# Nanobody replacements against a MoaD/ThiS family protein

The surface covered by this nanobody centred on an exposed β-strand of its target, a MoaD/ThiS family protein from an Anaerolineae bacterium. Acidic and hydrophobic side chains alternated along the strand, with loops and short helices nearby. All structures and binding outcomes described here were computed, and none was measured.

Target sequence: MNPFHPFPQSVDSALLQVGVRMANAMHVRVRIFATLLRHVPDLRPGTFLDMDLPQGATILDLIQRLQLPVEEVKVAFVNGRSRPFDWPLQEGDEVGLFPAIAGG

Starting nanobody: QVQLVESGGGLVQAGDSLRLACAASGITSRIDAMGWFRQAPGKEREYIARISVDVGATYYADSVKGRYTISRDNAKNTAYLQMNSLKPEDTANYYCAAALFIASEDVEDSFRYWGQGTQVTVSS

Backbone model:
């Protein structure tokens, strides 16, 4: 396999991992439940995933970033409360993603 | 499947700089993070740096903080490790790794794809 040709890239995030967060990114933690786990190989049930997202990202953006089929996600909880998929996430949010109950 | 190929290792003098590259190929659209580890002779492998693919968030181990910079060229699916002010204790085999997700309680074990390693030797 050959590497691709060089292009410029953004690299300015190195500054902040010692106790200070990047201004344009936010960090959330995500748990994926039940049959949705089949889309994330080797993830143990109950494991939180660390996710770095652009500021303003929504639950839908998170679902798409995880490459979960959106039609399989029935309910999303943010900090213990059910939210619609267009809900904007915030720094430190804990998100739970659940499939349909009957399809389980 | 993801394949990773490192380059840029070699023999340098203390105080020198060196830049490692890691080219990712295969099914790279699922990569969440790329990272660098190193293993010195007789020591356990050390997790030293990570960059998140989407937003470029980084992590550095205390042993290299301020001296190493991880970066990524999104178009080339290539991560770089710029190593400055090298010391003899930085001598190690350096490995690129990729993770499809980062588990909060098991960050190092989240890296499931590994390169072959590139040797860096820093003489005093």
């Amino acid at each position: 396999m050959n590497p691709f040709h060089p292009f410029p890239q953004s690299v300015d995030s190195a500054l902040l991992q010692v106790g200070v967060r990047m201004a344009n990114a936010m960090h959330v933690r995500v748990r994926i439940f039940a049959t949705l786990l089949r889309h994330v190989p080797d993830l143990r049930p109950g494991t939180f995933l660390d996710m770095d997202l652009p500021q303003g990202a929504t639950i839908l953006d998170l679902i798409q970033r995880l490459q979960l089929p959106v039609e399989e996600v029935k309910v999303a909880f943010v900090n213990g409360r059910s939210r619609p998929f267009d809900w904007p996430l915030q720094e430190g949010d804990e998100v739970g993603l659940f499939p349909a109950i009957a399809g389980g | 499947q993801v394949q990773l190929v490192e380059s840029g290792g070699g023999l340098v003098q203390a105080g020198d700089s060196l830049r490692l590259a890691c080219a990712a190929s295969g099914i790279t659209s699922r990569i969440d993070a790329m990272g660098w580890f190193r293993q010195a002779p007789g020591k356990e492998r050390e997790y030293i740096a990570r960059i998140s693919v989407d937003v470029g968030a980084t992590y550095y181990a205390d042993s290299v903080k301020g001296r190493y910079t991880i970066s990524r060229d999104n178009a080339k699916n290539t991560a770089y490790l710029q190593m400055n002010s090298l010391k003899p204790e930085d001598t190690a085999n350096y490995y690129c790794a990729a993770a499809l997700f980062i588990a909060s309680e098991d960050v190092e074990d989240s890296f499931r794809y590994w390169g072959q390693g590139t040797q860096v030797t820093v003489s005093s």

Residues are numbered sequentially along each chain, not by an antibody scheme. At the start, the binder's CDR3 lay along target Phe48 to Asp50, CDR2 covered target Asp52 to Pro54 and reached Arg65, and CDR1 met target His39 and Gln67. Each step made one replacement in the incumbent, the best design up to that point.

## Step 1: Y59G

Binder Tyr59, in CDR2, had no stable contact with the target. The binder bearing Y59G was predicted to underperform the incumbent, and was set aside.

Glycine made no lasting contact either, although the binder moved and its Asp32 came against target Arg65. The contacts did not explain the loss. Trading a ring for flexible glycine may have weakened the support beneath CDR2.

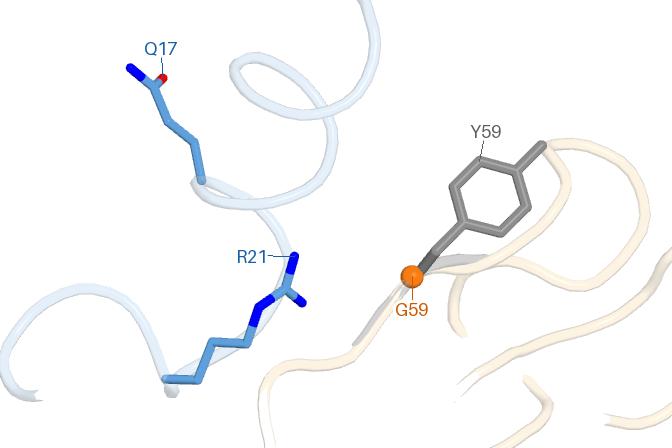
Y59G near target Gln17 and Arg21, with the old side chain gray, the new one orange and target residues blue, as in all the close-ups. The close-ups each come from a single predicted structure, whose polar contacts are dashed; a bond that most other predictions lack is treated as absent in the text.

## Step 2: S52N

Binder Ser52, in CDR2, rested against target Asp52. With S52N, the target was expected to be held about equally tightly, so serine stayed.

Asparagine rested on the same aspartate after some repositioning of the binder. The site apparently accepted either small polar residue, and the amide found no additional partner.

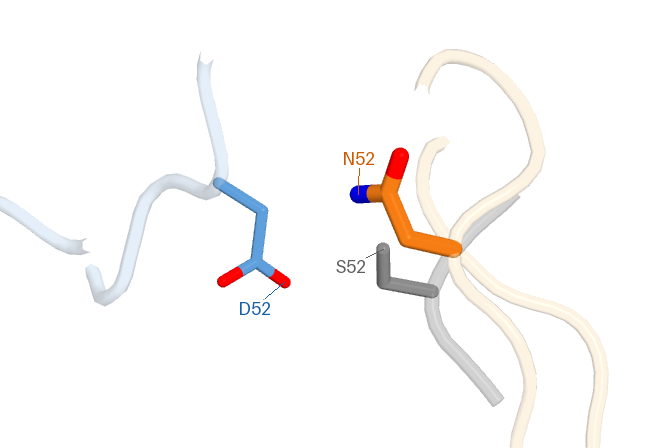
S52N beside target Asp52.

## Step 3: V55N

Binder Val55, in CDR2, nestled among target Ala25, Asp52, Leu53 and Pro54. Benchmarked against the incumbent, the V55N variant ranked far lower for predicted binding and was dropped.

It could not be placed reliably on the target, so its contacts were unknown. Valine had covered a largely nonpolar patch, where an amide would probably give up water without finding compensating hydrogen bonds.

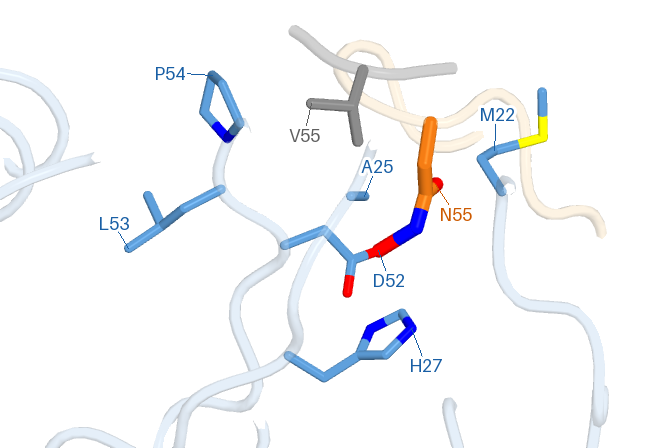
V55N with target Met22, Ala25, His27, Asp52, Leu53 and Pro54.

## Step 4: D32G

Binder Asp32, in CDR1, only grazed target Asp50 and Met51. The binder bearing D32G fell short of the incumbent in predicted binding and was not kept.

Glycine had no persistent contact. As the binder resettled, its Leu100 met target Pro41, and its Phe101 exchanged target Leu43 for Leu66. Removing an acid near target Asp50 might have seemed helpful, but any benefit was perhaps outweighed by empty space or a looser loop.

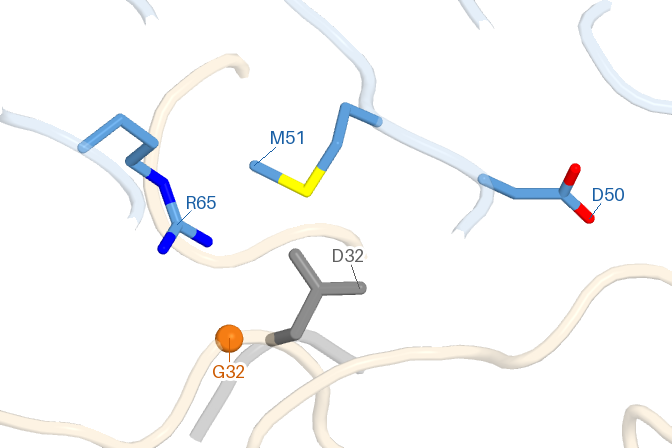
D32G with target Asp50, Met51 and Arg65.

## Step 5: A103L

Binder Ala103, in CDR3, lightly brushed target Thr47, Phe48 and Leu49. Were A103L adopted, the modelled grip on the target would be about the same, so alanine remained.

The binder adjusted its position and leucine reached target Leu43 as well, but every contact stayed glancing. There seemed to be room for a larger side chain, yet no pocket to bury it in.

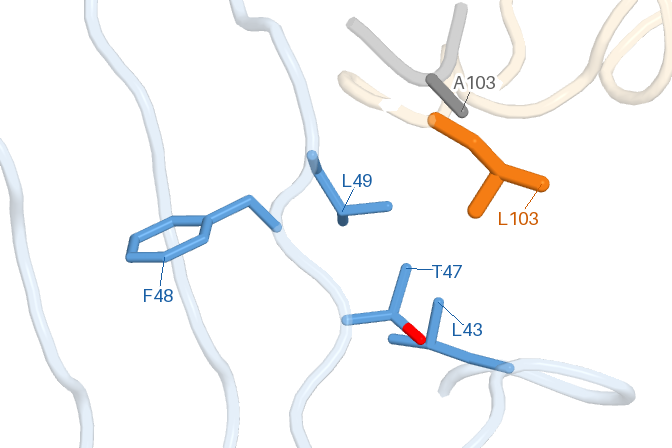
A103L with target Leu43, Thr47, Phe48 and Leu49.

## Step 6: I102G

Binder Ile102, in CDR3, lay against target Asp50, and the two backbones were hydrogen-bonded. Set against the incumbent, the I102G variant ranked far lower for computed binding and was discarded.

No trustworthy arrangement of the complex emerged. Glycine can make the same backbone bond in principle, so the side chain probably mattered: β-branched isoleucine favors an extended backbone and could shield that bond from water.

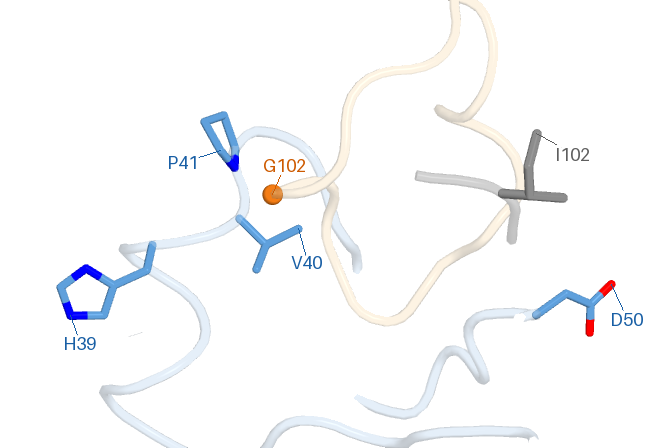
I102G, laid onto the earlier design's pose, with target His39, Val40, Pro41 and Asp50.

## Step 7: G56Y

Binder Gly56, in CDR2, made only faint contact with target Met22. The binder bearing G56Y was predicted to perform like the incumbent, which stood.

Tyrosine leaned on target Arg21 in an altered binding position. Aromatic rings often pair well with arginine, but this contact may have been too exposed to add much.

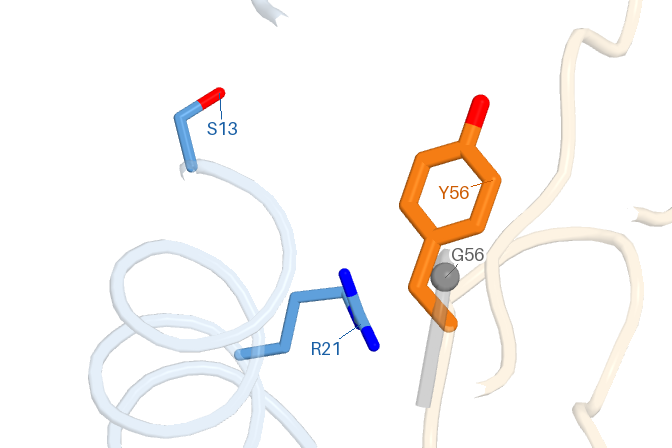
G56Y with target Ser13 and Arg21.

## Step 8: D32Y

Binder Asp32 was still only skimming target Asp50 and Met51. With D32Y, the target was predicted to be held more tightly, and this variant became the incumbent.

The binder reseated, with tyrosine lying on target Met51 and hydrogen-bonding to both the backbone and side chain of target Asp52. The ring plausibly suited the methionine while the hydroxyl served the polar groups beside it. Given the glycine result, these added interactions were a likelier explanation than loss of the negative charge alone.

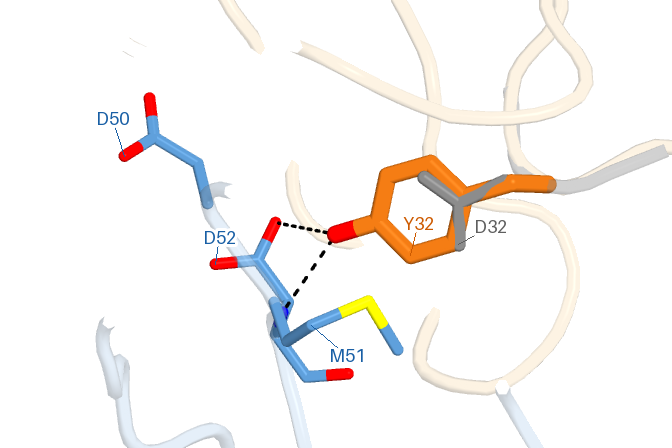
D32Y, with the old binder laid onto the new pose, beside target Asp50, Met51 and Asp52.

## Step 9: R112K

Binder Arg112, in CDR3, formed a salt bridge with target Asp42. Benchmarked against the incumbent, the R112K variant ranked about equally for predicted binding, and arginine was retained.

Lysine kept the charge but scarcely reached the aspartate. The bridge therefore seemed to contribute little, as is common for ion pairs exposed to water, although a general attraction may have persisted.

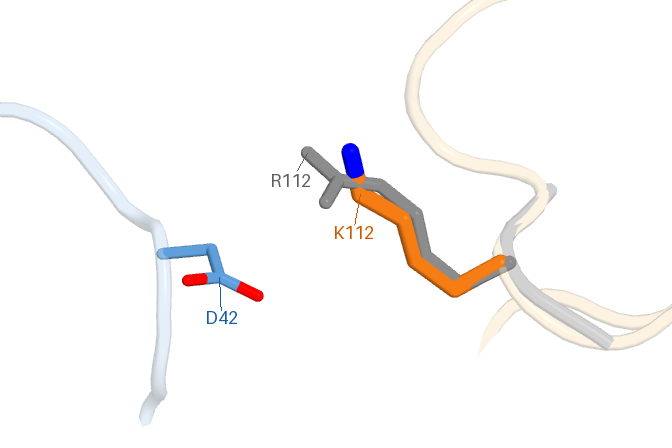
R112K with target Asp42.

## Step 10: F101V

Binder Phe101, in CDR3, pressed against target Val40 and Leu49. The binder bearing F101V underperformed the incumbent in the predictions and was passed over.

Valine kept target Leu49 but met Asp42 in place of Val40. The binder shifted, its Arg30 and Leu100 touching target Pro41 and its Arg30 bonding to the backbone of target His39, while the Arg112 salt bridge broke. Since that bridge had seemed dispensable, the likelier cost was poorer coverage of the hydrophobic patch by a smaller side chain.

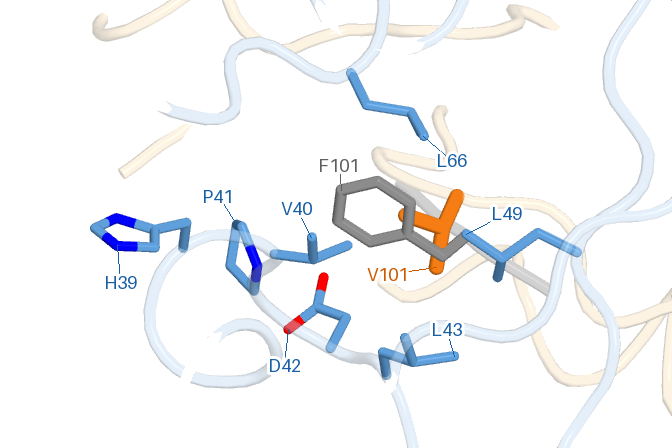
F101V with target His39, Val40, Pro41, Asp42, Leu43, Leu49 and Leu66.

## Step 11: S104N

Binder Ser104, in CDR3, sat against target Phe48 and bonded to its backbone through both main chain and hydroxyl. It also hydrogen-bonded to target Asp50. Were S104N adopted, the target would be held far more weakly according to the prediction, so serine stayed.

Asparagine preserved the main-chain pairing and a bond to target Asp50, but lost the side-chain bond to the Phe48 backbone. It also pressed on Asp50, and the binder moved. Serine's short reach probably fitted a geometry that the longer amide could not reproduce.

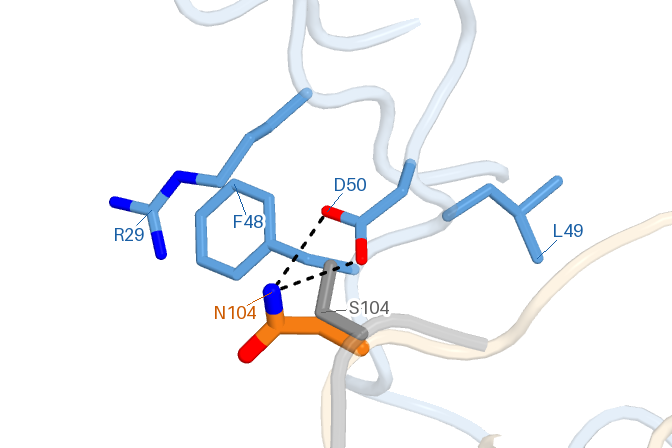
S104N with target Arg29, Phe48, Leu49 and Asp50.

## Step 12: T58A

Binder Thr58, in CDR2, rested on target Met22. Compared with the incumbent, the T58A variant ranked higher for modelled binding and took its place, carrying D32Y with it.

In the rearranged complex, Ala58 made a main-chain hydrogen bond with target Val20, and binder Tyr59 now lay against target Asp52 and hydrogen-bonded to it. The smaller side chain may have let CDR2 settle more closely, with the benefit arising through the backbone and a neighbor.

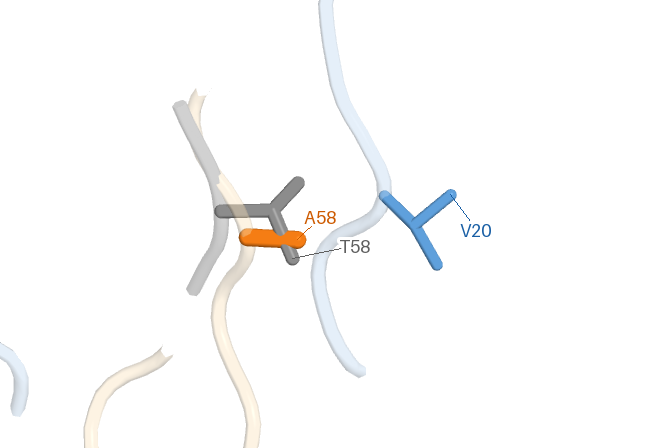
T58A, with the old binder laid onto the new pose, near target Val20.

## Step 13: I102W

Binder Ile102 still lay on target Asp50, paired with it backbone to backbone. The binder bearing I102W was predicted to underperform the incumbent by a wide margin and was rejected.

As with glycine, no dependable bound structure resulted. The bulky indole may have obstructed the close approach needed for pairing. Together, the two replacements suggested a need for moderate size, perhaps with β-branching.

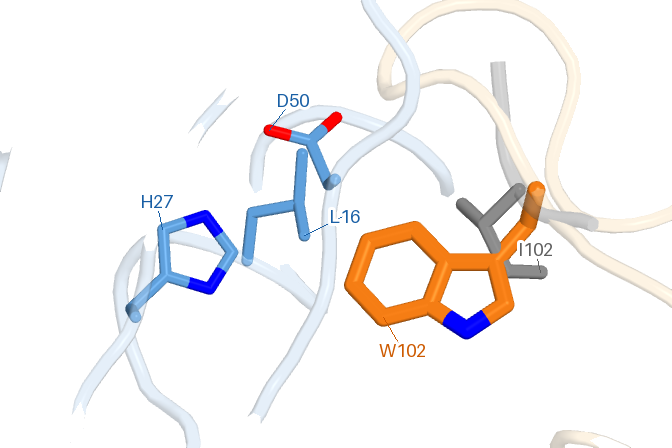
I102W with target Leu16, His27 and Asp50.

## Step 14: A57V

Binder Ala57, in CDR2, touched target Asp52. With A57V, the computed hold on the target was tighter, and the variant became the incumbent, keeping D32Y and T58A.

Valine lay on the same aspartate, while a change in the binder's seating let the backbone of its Ile31 hydrogen-bond to target Arg65. The extra methyl groups may have filled space or steadied CDR2, though their contribution could not be separated from that of the new bond.

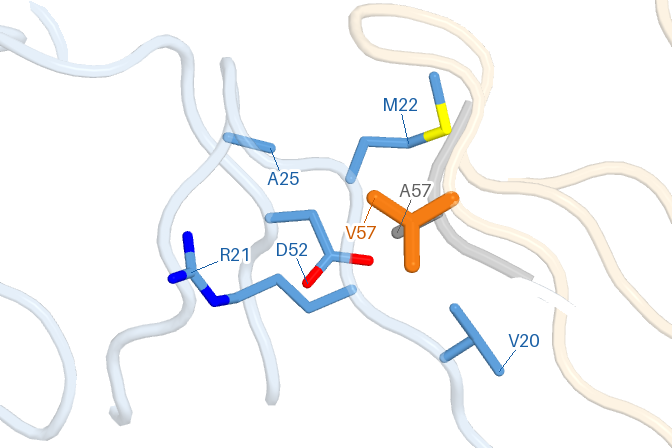
A57V with target Val20, Arg21, Met22, Ala25 and Asp52.

## Step 15: Y32R

Binder Tyr32 now lay on target Met51 and hydrogen-bonded to the backbone of target Asp50 and Asp52. Benchmarked against the incumbent, the Y32R variant ranked lower for predicted binding, and tyrosine was kept.

Arginine still touched target Met51 but bonded to the backbone of target Arg65 instead. The binder moved and lost its Ile31 bond to that residue. Despite the nearby acids, no salt bridge formed, suggesting that a rigid ring with a well-placed hydroxyl mattered more than positive charge.

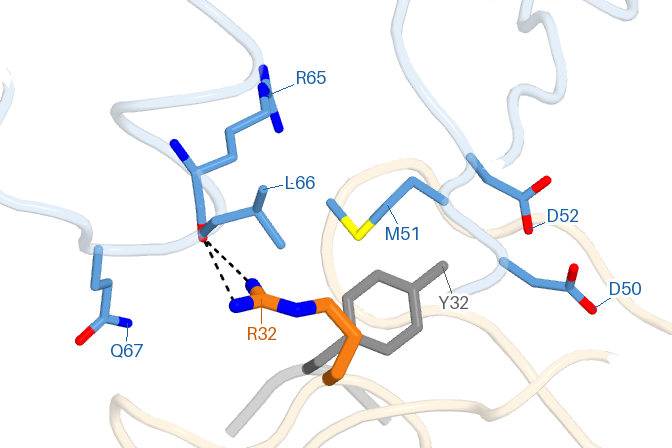
Y32R with target Asp50, Met51, Asp52, Arg65, Leu66 and Gln67.

## Step 16: V55T

Binder Val55 remained seated among target Ala25, Asp52, Leu53 and Pro54. The binder bearing V55T trailed the incumbent in predicted binding and was not carried forward.

Threonine touched the same residues, with some movement of the binder. It closely matches valine in shape, so the loss probably reflected placing a hydroxyl against a nonpolar surface. Asparagine, more polar and differently shaped, had suffered the larger penalty.

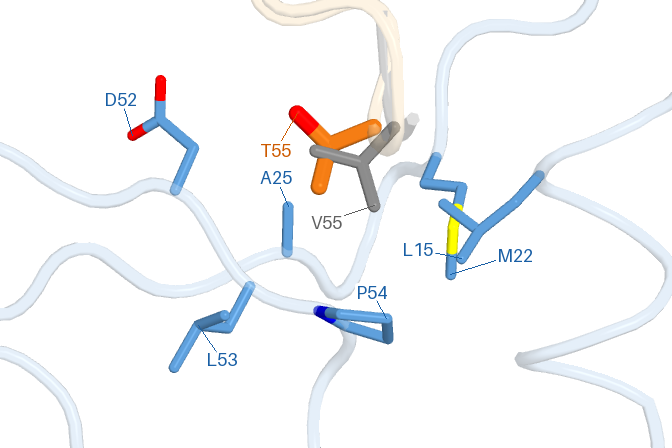
V55T, with the old binder laid onto the new pose, among target Leu15, Met22, Ala25, Asp52, Leu53 and Pro54.

## Step 17: R50Y

Binder Arg50, in CDR2, had only marginal contact with target Asp50. Were R50Y adopted, the target would be expected to be held about equally tightly, so the incumbent stood.

The binder repositioned, and tyrosine found no consistent partner. The arginine had apparently gained little from being near an opposite charge.

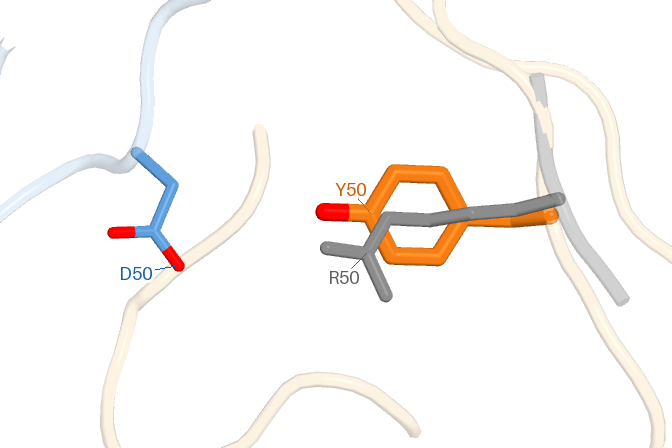
R50Y with target Asp50.

## The resulting design

The best design overall combined D32Y, T58A and A57V. It ranked far above the starting nanobody for predicted binding, and its interface was modelled with confidence. The bond between binder Ala58 and target Val20 was no longer evident, whereas binder Tyr59 still engaged target Asp52.

Final nanobody: QVQLVESGGGLVQAGDSLRLACAASGITSRIYAMGWFRQAPGKEREYIARISVDVGVAYYADSVKGRYTISRDNAKNTAYLQMNSLKPEDTANYYCAAALFIASEDVEDSFRYWGQGTQVTVSS

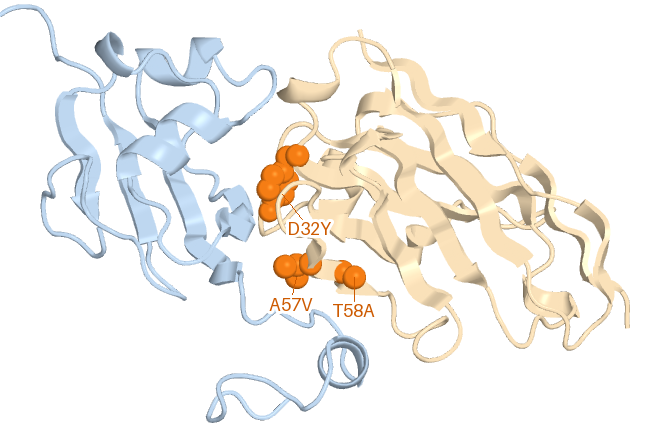
The whole final complex, with the target pale blue, the binder pale orange and the side chains that differ from the start as orange spheres.

## What this target wants from a binder

The predictions favored a binder that followed the target from Phe48 to Pro54 with closely fitted side chains. In CDR3, that meant a medium-sized branched residue, Ile102, pairing with target Asp50, a small hydroxyl, Ser104, bonding to target Phe48 and Asp50, and a large hydrophobic residue, Phe101, over target Val40 and Leu49.

In CDR1, they favored Tyr32 across target Met51, with its hydroxyl reaching the strand's backbone. In CDR2, they favored nonpolar Val55 by target Ala25, Leu53 and Pro54, valine at 57, alanine at 58, and retention of Tyr59 beside target Asp52. Binder Ser29, Arg30, Ile31 and Asp54 made polar contacts with target Gln67 and Arg65, but were never varied.

The predictions disfavored polar residues at binder position 55, glycine at 32, 59 or 102, arginine in place of Tyr32, tryptophan at 102, valine at 101 and asparagine at 104. Positions 50, 52, 56, 103 and 112 each tolerated the replacement tried, without gain. Although the strand was acidic, modelled binding appeared to depend more on shape and hydrogen-bond geometry than on opposite charge.